Nanobody substitutions against a YCII-related domain-containing protein

The surface that this nanobody covers on its target, a YCII-related domain-containing protein, combines nonpolar side chains from helices and strands with loops rich in polar and charged residues. All structures and binding outcomes here are computed predictions, and none comes from an experiment.

Target sequence: MLEDHSTPIITDEYIVQMHARAKPYSLMILKAGEARHQDGAEKILWEHAREIHALRVQGLLSIVCPVSDGSELEGIGIFNASVEEVKTIMDEHPGVNAGIFVYEIHPCRGFPGDSLPEERAT

Starting nanobody: EVQLVESGGGLVQAGGSLGLSCSASGLIFSLNDMGWYRQAPGKQREFVARILRDGITYYADTVKGRFTISRDNAKNTVYLQMNSLKPEDTAVYYCSSQILGWIDYWGQGTLVTVSS

Predicted starting complex, target first:
Amino acid sequence: MLEDHSTPIITDEYIVQMHARAKPYSLMILKAGEARHQDGAEKILWEHAREIHALRVQGLLSIVCPVSDGSELEGIGIFNASVEEVKTIMDEHPGVNAGIFVYEIHPCRGFPGDSLPEERAT
Amino acid sequence: EVQLVESGGGLVQAGGSLGLSCSASGLIFSLNDMGWYRQAPGKQREFVARILRDGITYYADTVKGRFTISRDNAKNTVYLQMNSLKPEDTAVYYCSSQILGWIDYWGQGTLVTVSS
């Protein structure tokens, strides 16, 4: 039987080297607030989205993923910023101020250079 | 201006079927995730079904297997086929449109009454 050569070999040395390169980031978890589905919120929601994209362009929000499964989980973000910096940003965010969203922030580590690829590797 | 207009609501006997539709204007329909929510008297608006721009669907547990969401991008229309209706399905049904999962637009709602 031929071995499946598409599976990479991950050595202990590789793991140690990758973990040594890990850097601190902040995980933001966005959830539905009490006002999430109030009528007439579209202007505030556009300003919320505008602020999110401003953070992306500034390099502070490295990855953002809206969640679309109908649950109370609305999205996640990986910030290149401290937990306290992200709290300051999010406490002034239009959707949070309006009670449409609530958030959690957690310190995390990540591997610099990780990105969302356009296509699945083959 | 974004407008979502629901139709197809009405009175139906328990066990029956009803089809809802929602016509959208003022938006690029193929870029939006579309969905249905409902609100019964005295209750909060609750999720029913969503169909993403790529065709992936999600359903609330209470309707899974009985309701089917679909879309026709050429007609800028989303549909909700409701089968095996129960009195508990009585509600105003709202069409929703979402850009990037966060920016919601809502229709006016259409009433569905399921009598026992």
């Amino acid at each position: 039987m031929l071995e499946d050569h598409s599976t990479p070999i991950i050595t202990d040395e590789y793991i140690v080297q990758m973990h040594a390169r890990a850097k601190p980031y902040s995980l933001m978890i966005l959830k539905a607030g009490e006002a999430r589905h109030q009528d007439g919120a579209e202007k505030i929601l556009w300003e919320h989205a505008r602020e999110i994209h401003a953070l992306r362009v500034q390099g502070l929000l490295s990855i953002v993923c809206p969640v679309s499964d109908g649950s109370e989980l609305e999205g996640i973000g990986i910030f290149n910023a401290s937990v306290e910096e992200v709290k300051t940003i999010m406490d002034e965010h239009p959707g949070v101020n309006a009670g449409i969203f609530v958030y959690e922030i957690h310190p995390c580590r990540g591997f610099p250079g990780d990105s969302l690829p356009e296509e699945r590797a083959t | 201006e974004v407008q979502l207009v629901e139709s197809g609501g009405g009175l139906v006997q328990a066990g029956g079927s009803l089809g809802l539709s929602c016509s959208a204007s003022g938006l690029i329909f193929s870029l939006n995730d579309m969905g249905w929510y409902r609100q019964a008297p005295g209750k909060q608006r609750e999720f029913v079904a969503r169909i993403l721009r790529d065709g992936i669907t999600y359903y609330a547990d209470t309707v899974k297997g009985r309701f089917t969401i679909s879309r026709d991008n050429a007609k800028n229309t989303v549909y909700l086929q409701m089968n095996s209706l129960k009195p508990e399905d009585t509600a105003v049904y709202y069409c929703s449109s979402q850009i990037l999962g966060w920016i919601d637009y809502w229709g006016q709602g259409t009433l569905v009454t399921v009598s026992s």

Residues are numbered sequentially along each chain, without an antibody numbering scheme. At the start, the binder's CDR3 sets W102 among target L30, H48, I52, V64, P66, E74 and F101, while its CDR2 lies along target S68 and D69. Each round makes substitutions in the working design, meaning the best so far, and is judged against it.

What happens with L52N and Y58F in CDR2 and I103V in CDR3? Predicted binding is about the same, so the starting design stays. Binder positions 52 and 58 lose contact with target S68, which gains a hydrogen bond from binder D33. The shorter valine keeps target L45 and W46 but misses A49. Binder R45 also loses its salt bridge to target D39, and binder W102 its contact with target V64. The new bond may offset these losses.

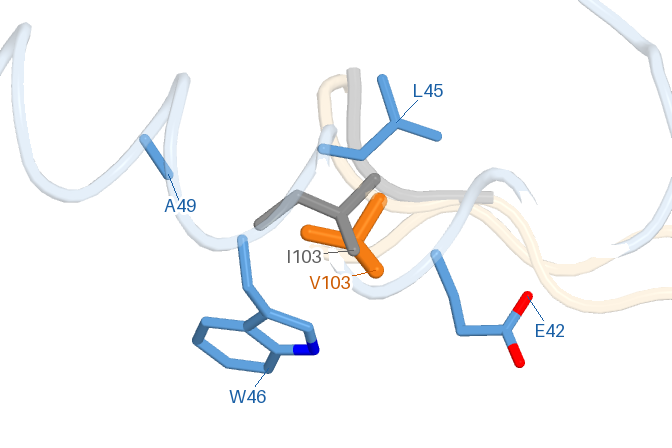
I103V is shown with the old side chain in gray, the new one in orange, and target E42, L45, W46 and A49 in blue. The close-ups each come from a single predicted structure, whose polar contacts are dashed; the discussion ignores those that don't recur across predictions.

How does R50Q in CDR2 fare together with I103Y? The pair is predicted to weaken binding and is dropped. Binder R50 had hydrogen-bonded to the backbone of target S68, and binder I103 had rested against target L45, W46 and A49. The variant cannot be placed reliably. Glutamine may be too short or tyrosine too bulky, but their effects cannot be separated.

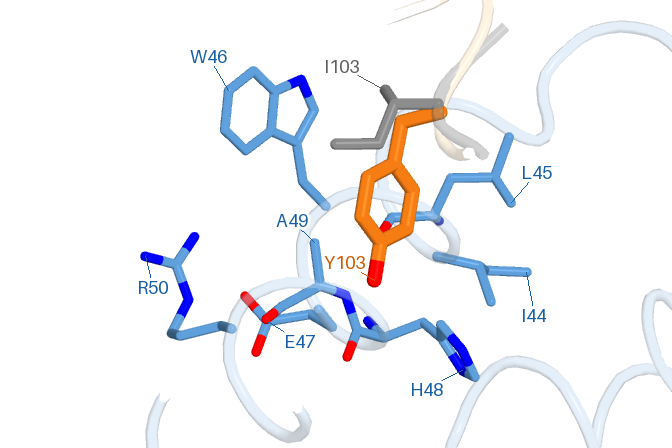
I103Y is laid onto the earlier design's pose, beside target residues I44 through R50.

What do Y58F and I103V do when L52 is left alone? The variant is comparable by the score and is not adopted. Phenylalanine retains target S68 and D69, suggesting that the tyrosine hydroxyl is dispensable. Valine again misses target A49, and binder W102 again loses target V64, at little apparent cost.

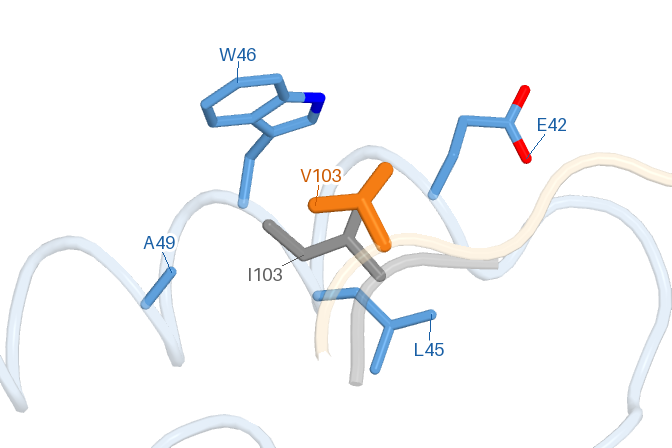
I103V appears beside target E42, L45, W46 and A49.

What follows from L52W with I103N? The result is inferior by the score and is set aside. No dependable pose shows what replaces the leucine's contact with target S68 or the isoleucine's with target L45, W46 and A49. A polar amide probably suits that nonpolar patch poorly, although the large tryptophan could also contribute.

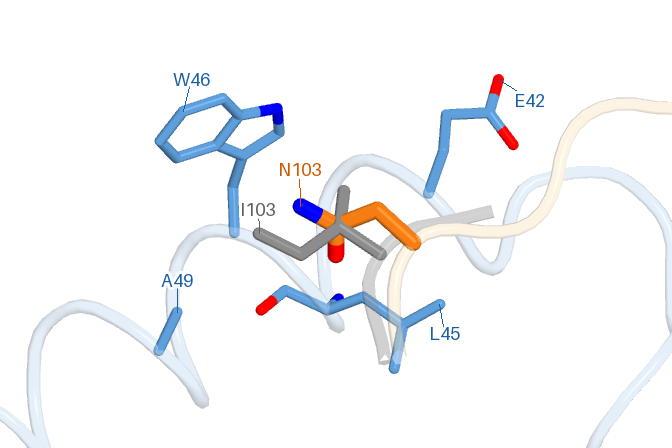
I103N is drawn with target E42, L45, W46 and A49.

How does CDR3 respond to W102I and D104H? Together they are predicted to impair binding, and neither is kept. They remove the tryptophan, with its broad packing and its hydrogen bond to the backbone of target E74, and the aspartate that forms a salt bridge with target R36. Either loss could matter, and the variant's position on the target is uncertain.

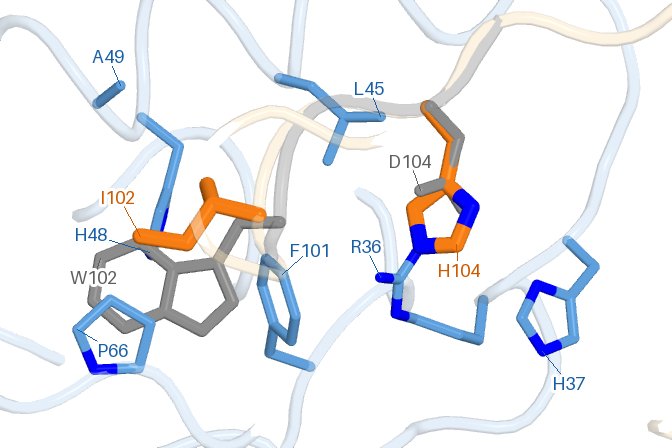
W102I and D104H are laid onto the earlier design's pose, among target R36, H37, L45, H48, A49, P66 and F101.

What is the effect of I28T in CDR1 with Q98R in CDR3? This pair is predicted to strengthen binding greatly, and the variant becomes the working design. Binder position 28 has no lasting target contact before or after. At position 98, a glutamine that grazes target R36 becomes an arginine close to it, and binder W102 gains a backbone hydrogen bond to the same target residue. That bond may help, but neighboring positive charges would normally repel, so these contacts do not fully explain the gain.

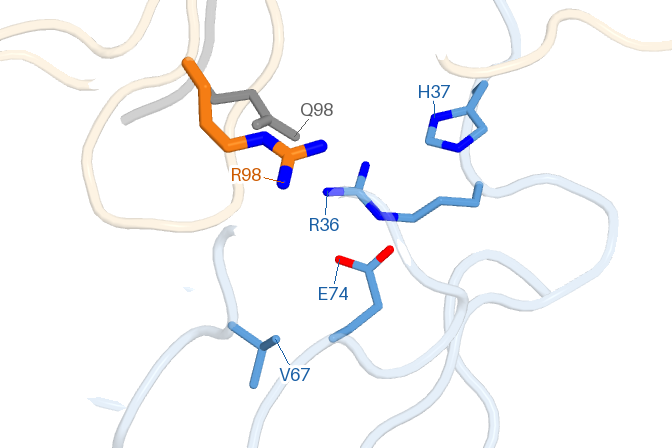
Q98R is shown near target R36, H37, V67 and E74.

What does Y105V in CDR3 do alone? It is predicted to weaken binding, so tyrosine stays. The tyrosine lies against target E42 and hydrogen-bonds to target W46, whereas valine only brushes the glutamate. This helical edge seems to reward a side chain with both reach and a polar tip.

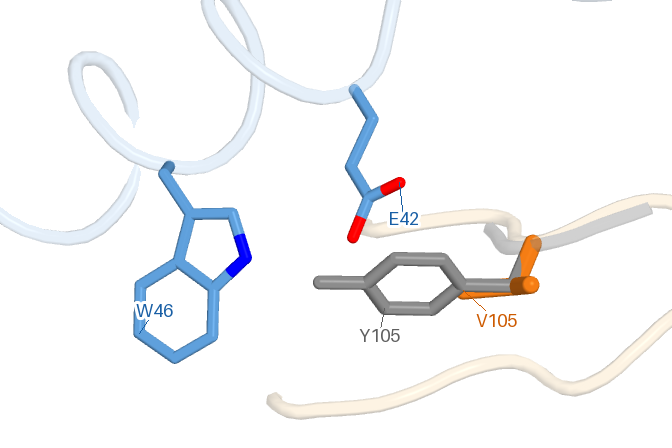
Y105V appears with target E42 and W46.

What comes of combining R50F with the CDR3 substitutions G101I and Y105R? The combination is far inferior by the score and is discarded. It yields no trustworthy pose and removes the side chains that hydrogen-bond to target W46 and the backbone of target S68. Binder G101 had only skimmed target P66, but replacing glycine with a branched residue may restrict the loop's shape. No single cause can be assigned.

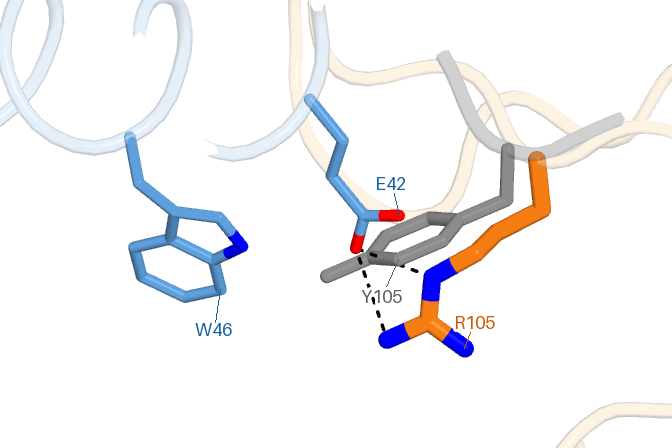
Y105R is drawn beside target E42 and W46.

How do Y58L and W102F compare with the working design? They are predicted to impair binding severely and are left behind. Binder Y58 had covered target S68 and D69, while binder W102 had joined extensive packing with hydrogen bonds to target R36 and E74. The new contacts cannot be modelled reliably. Phenylalanine is smaller than tryptophan and lacks its ring NH, so aromatic character alone may be insufficient, though Y58L may share the blame.

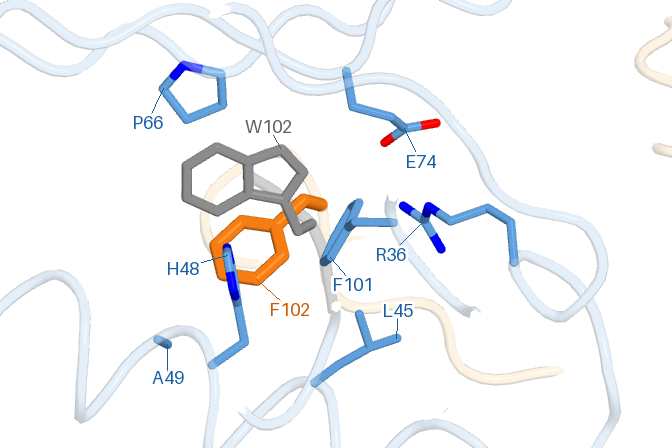
W102F is shown among target R36, L45, H48, A49, P66, E74 and F101.

What does I56E in CDR2 change? Predicted binding is essentially unchanged, and isoleucine remains. Neither side chain holds a steady contact with the target, which may be why the added charge is tolerated. Nearby, binder Y58 slips off target S68 without an evident penalty.

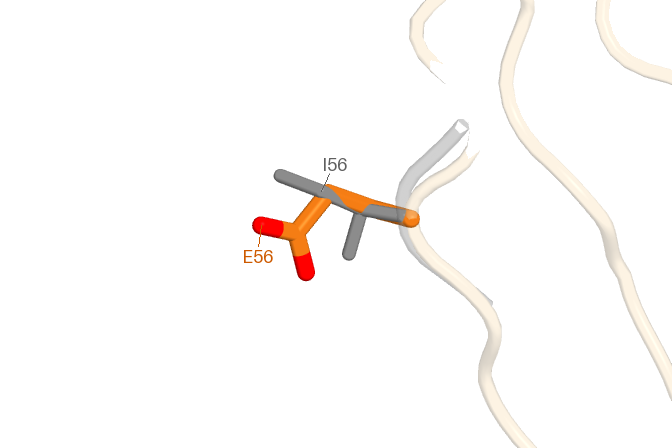
I56E is shown with no target residue close enough to draw.

What do L52N, Y58F and I103V do in a design carrying T28 and R98? Here they are predicted to improve binding, and all three enter the working design. As in the first round, binder positions 52 and 58 release target S68 and binder D33 hydrogen-bonds to it. This time binder R50 and R98 also settle against that serine. Valine keeps target L45 and W46, the only residues isoleucine packs against in this background. A closer fit around the serine, with fewer losses elsewhere, may explain why the same substitutions now help.

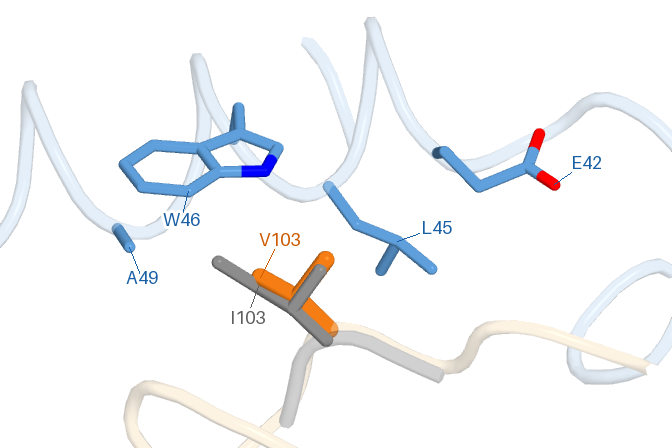
I103V is pictured with target E42, L45, W46 and A49.

How does R53P in CDR2 turn out? It is inferior by the score, so arginine is retained. Neither residue makes a persistent target contact, and binder R98 merely trades packing against target S68 for a hydrogen bond to it. The contacts do not explain the decline, though proline might constrain the CDR2 backbone unfavorably.

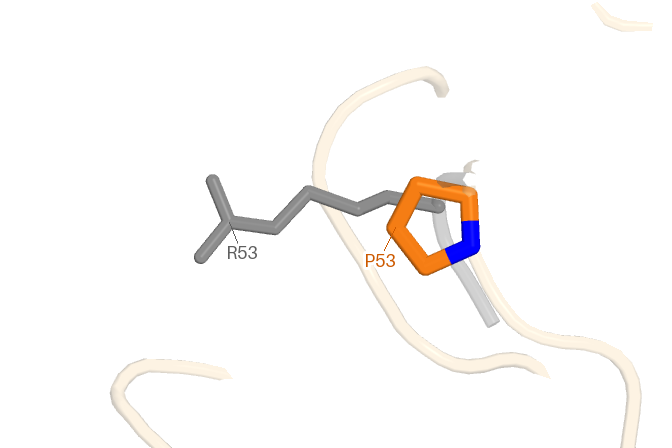
R53P appears with no target residue near enough to include.

What results from L100A in CDR3? The variant is superior by the score and becomes the working design. Leucine had touched target W46 and A49. Alanine keeps only the former, and binder W102 now reaches target A49. Trimming this side chain may let the nearby tryptophan seat itself more fully against the helix.

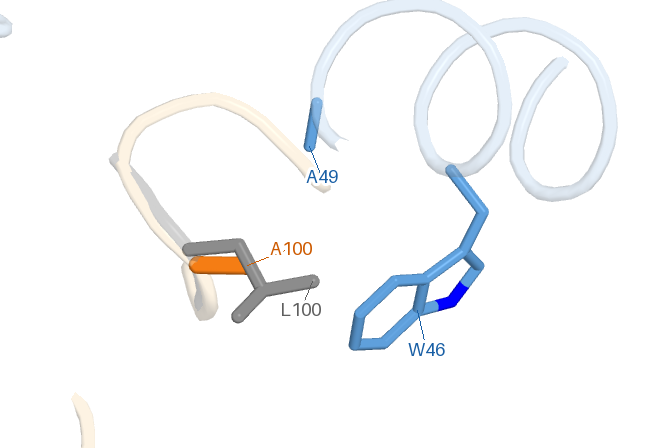
L100A is shown beside target W46 and A49.

What happens when W102I is paired with V103N? Binding is predicted to weaken sharply, and the working design stands. The tryptophan's wide network and the valine's contacts with target L45 and W46 give way to a complex with no reliable arrangement. A smaller side chain beside a polar one probably strips away much of the nonpolar center of the interface.

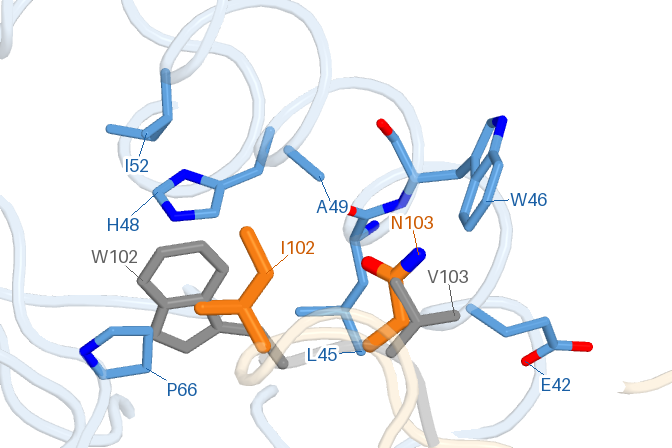
W102I and V103N are drawn among target E42, L45, W46, H48, A49, I52 and P66.

How does the design fare with R50L and V103L? It is far inferior by the score, and both are rejected. Binder L50 touches target D69 in place of the arginine's packing and backbone hydrogen bond at target S68. Binder L103 keeps target L45 and W46 and adds E42, while binder D104 gains a hydrogen bond to target H37. Losing the arginine may outweigh these additions, or leucine may fit position 103 less well despite touching more.

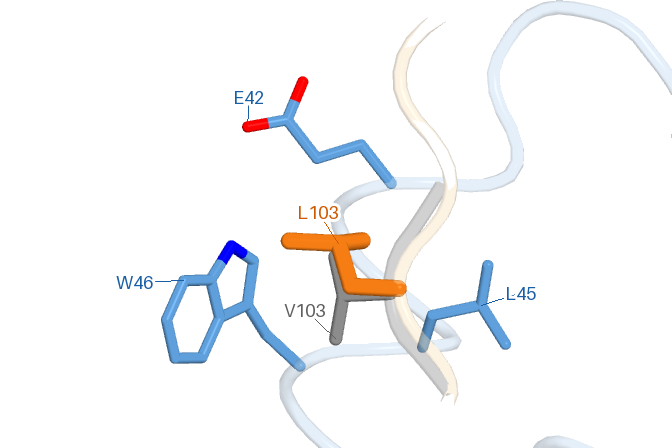
V103L appears next to target E42, L45 and W46.

What do R50T and A100E bring? They are predicted to impair binding and are not carried forward. Threonine, like leucine, exchanges target S68 for D69. Glutamate still touches target W46, but binder W102 loses target A49, consistent with a larger residue at position 100 getting in its way. Binder R98 gains a hydrogen bond to the backbone of target V67 and binder V103 reaches target E42, apparently without making up the difference.

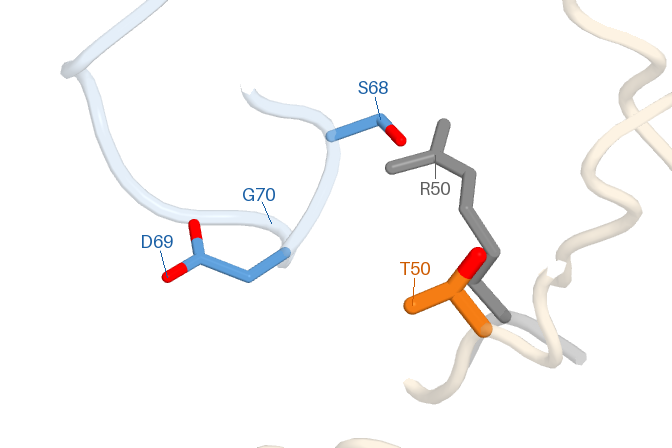
R50T is shown along target S68, D69 and G70.

What does R98P do by itself? It is predicted to weaken binding greatly, so arginine stays. In the working design, binder R98 lies near target R36 but also rests on target S68 and forms a salt bridge with target E74, which plausibly outweighs the repulsion. Proline keeps none of these contacts. Binder W102 also loses target A49, and binder Y105 loses target E42 and W46, suggesting a disturbance that spreads along CDR3.

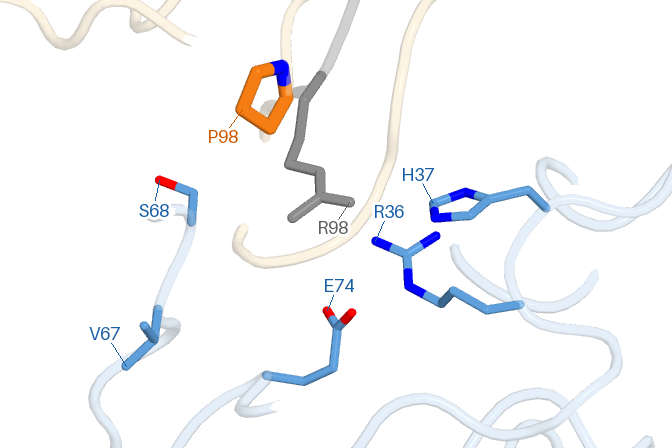
R98P is drawn with target R36, H37, V67, S68 and E74.

What is the outcome of R98Y, A100R and Y105R together? The trio is far inferior by the score and is dropped. It removes the salt bridge to target E74 and replaces two binder residues that contact target W46 with long, charged arginines. Lost charge pairing and crowding are both plausible, but without a credible pose neither can be confirmed.

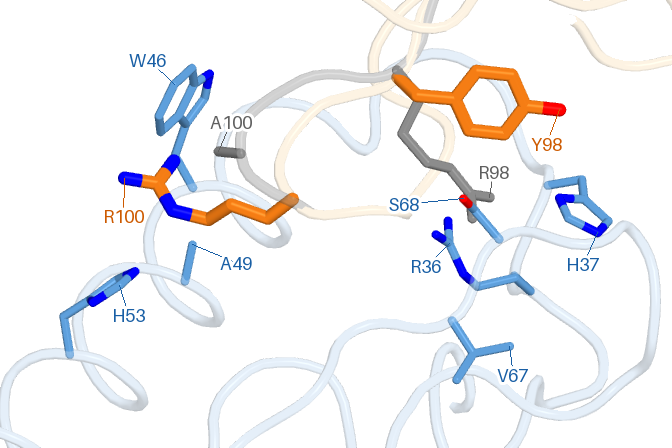
A100R and R98Y are laid onto the earlier design's pose, near target R36, H37, W46, A49, H53, V67 and S68.

The best design overall carries I28T, L52N, Y58F, Q98R, L100A and I103V. It is far superior to the start by the score, and its interface is predicted with confidence.

Final nanobody: EVQLVESGGGLVQAGGSLGLSCSASGLTFSLNDMGWYRQAPGKQREFVARINRDGITFYADTVKGRFTISRDNAKNTVYLQMNSLKPEDTAVYYCSSRIAGWVDYWGQGTLVTVSS

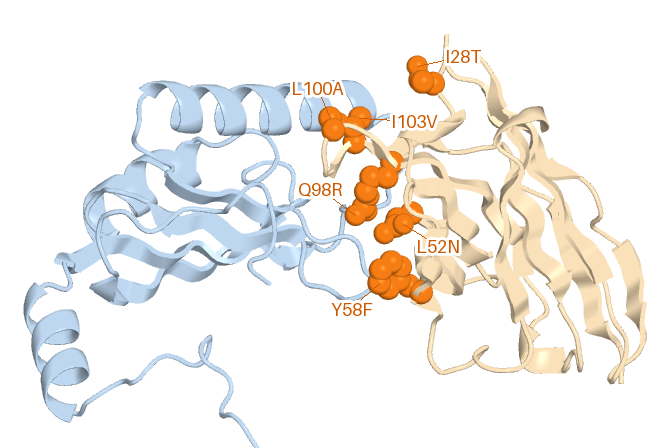
The whole final complex shows the target in pale blue and the binder in pale orange, with side chains that differ from the start as orange spheres.

Against this target, the predictions favor an interface centered on tryptophan at binder position 102, spanning helix and strand residues and hydrogen-bonding to target R36 and E74. Around it they favor a small alanine at 100, a compact nonpolar valine or isoleucine at 103 against target L45 and W46, and tyrosine at 105 to reach target E42 and W46.

On the polar side, they favor arginine at binder 98 to pair with target E74, and arginine at binder 50, alongside binder D33, to hold target S68. Binder F58 covers target D69, and binder D104 pairs with target R36. The framework adds contacts with target H37, D39 and G70, though no round tests alternatives there.

The predictions argue most directly against proline at binder 53 or 98 and valine at 105. They also disfavor replacing binder R50 or W102 and putting a polar or bulky residue at 103, although that evidence comes only from combined substitutions. Overall, they favor preserving these anchors and leaving the tryptophan room over simply adding contacts.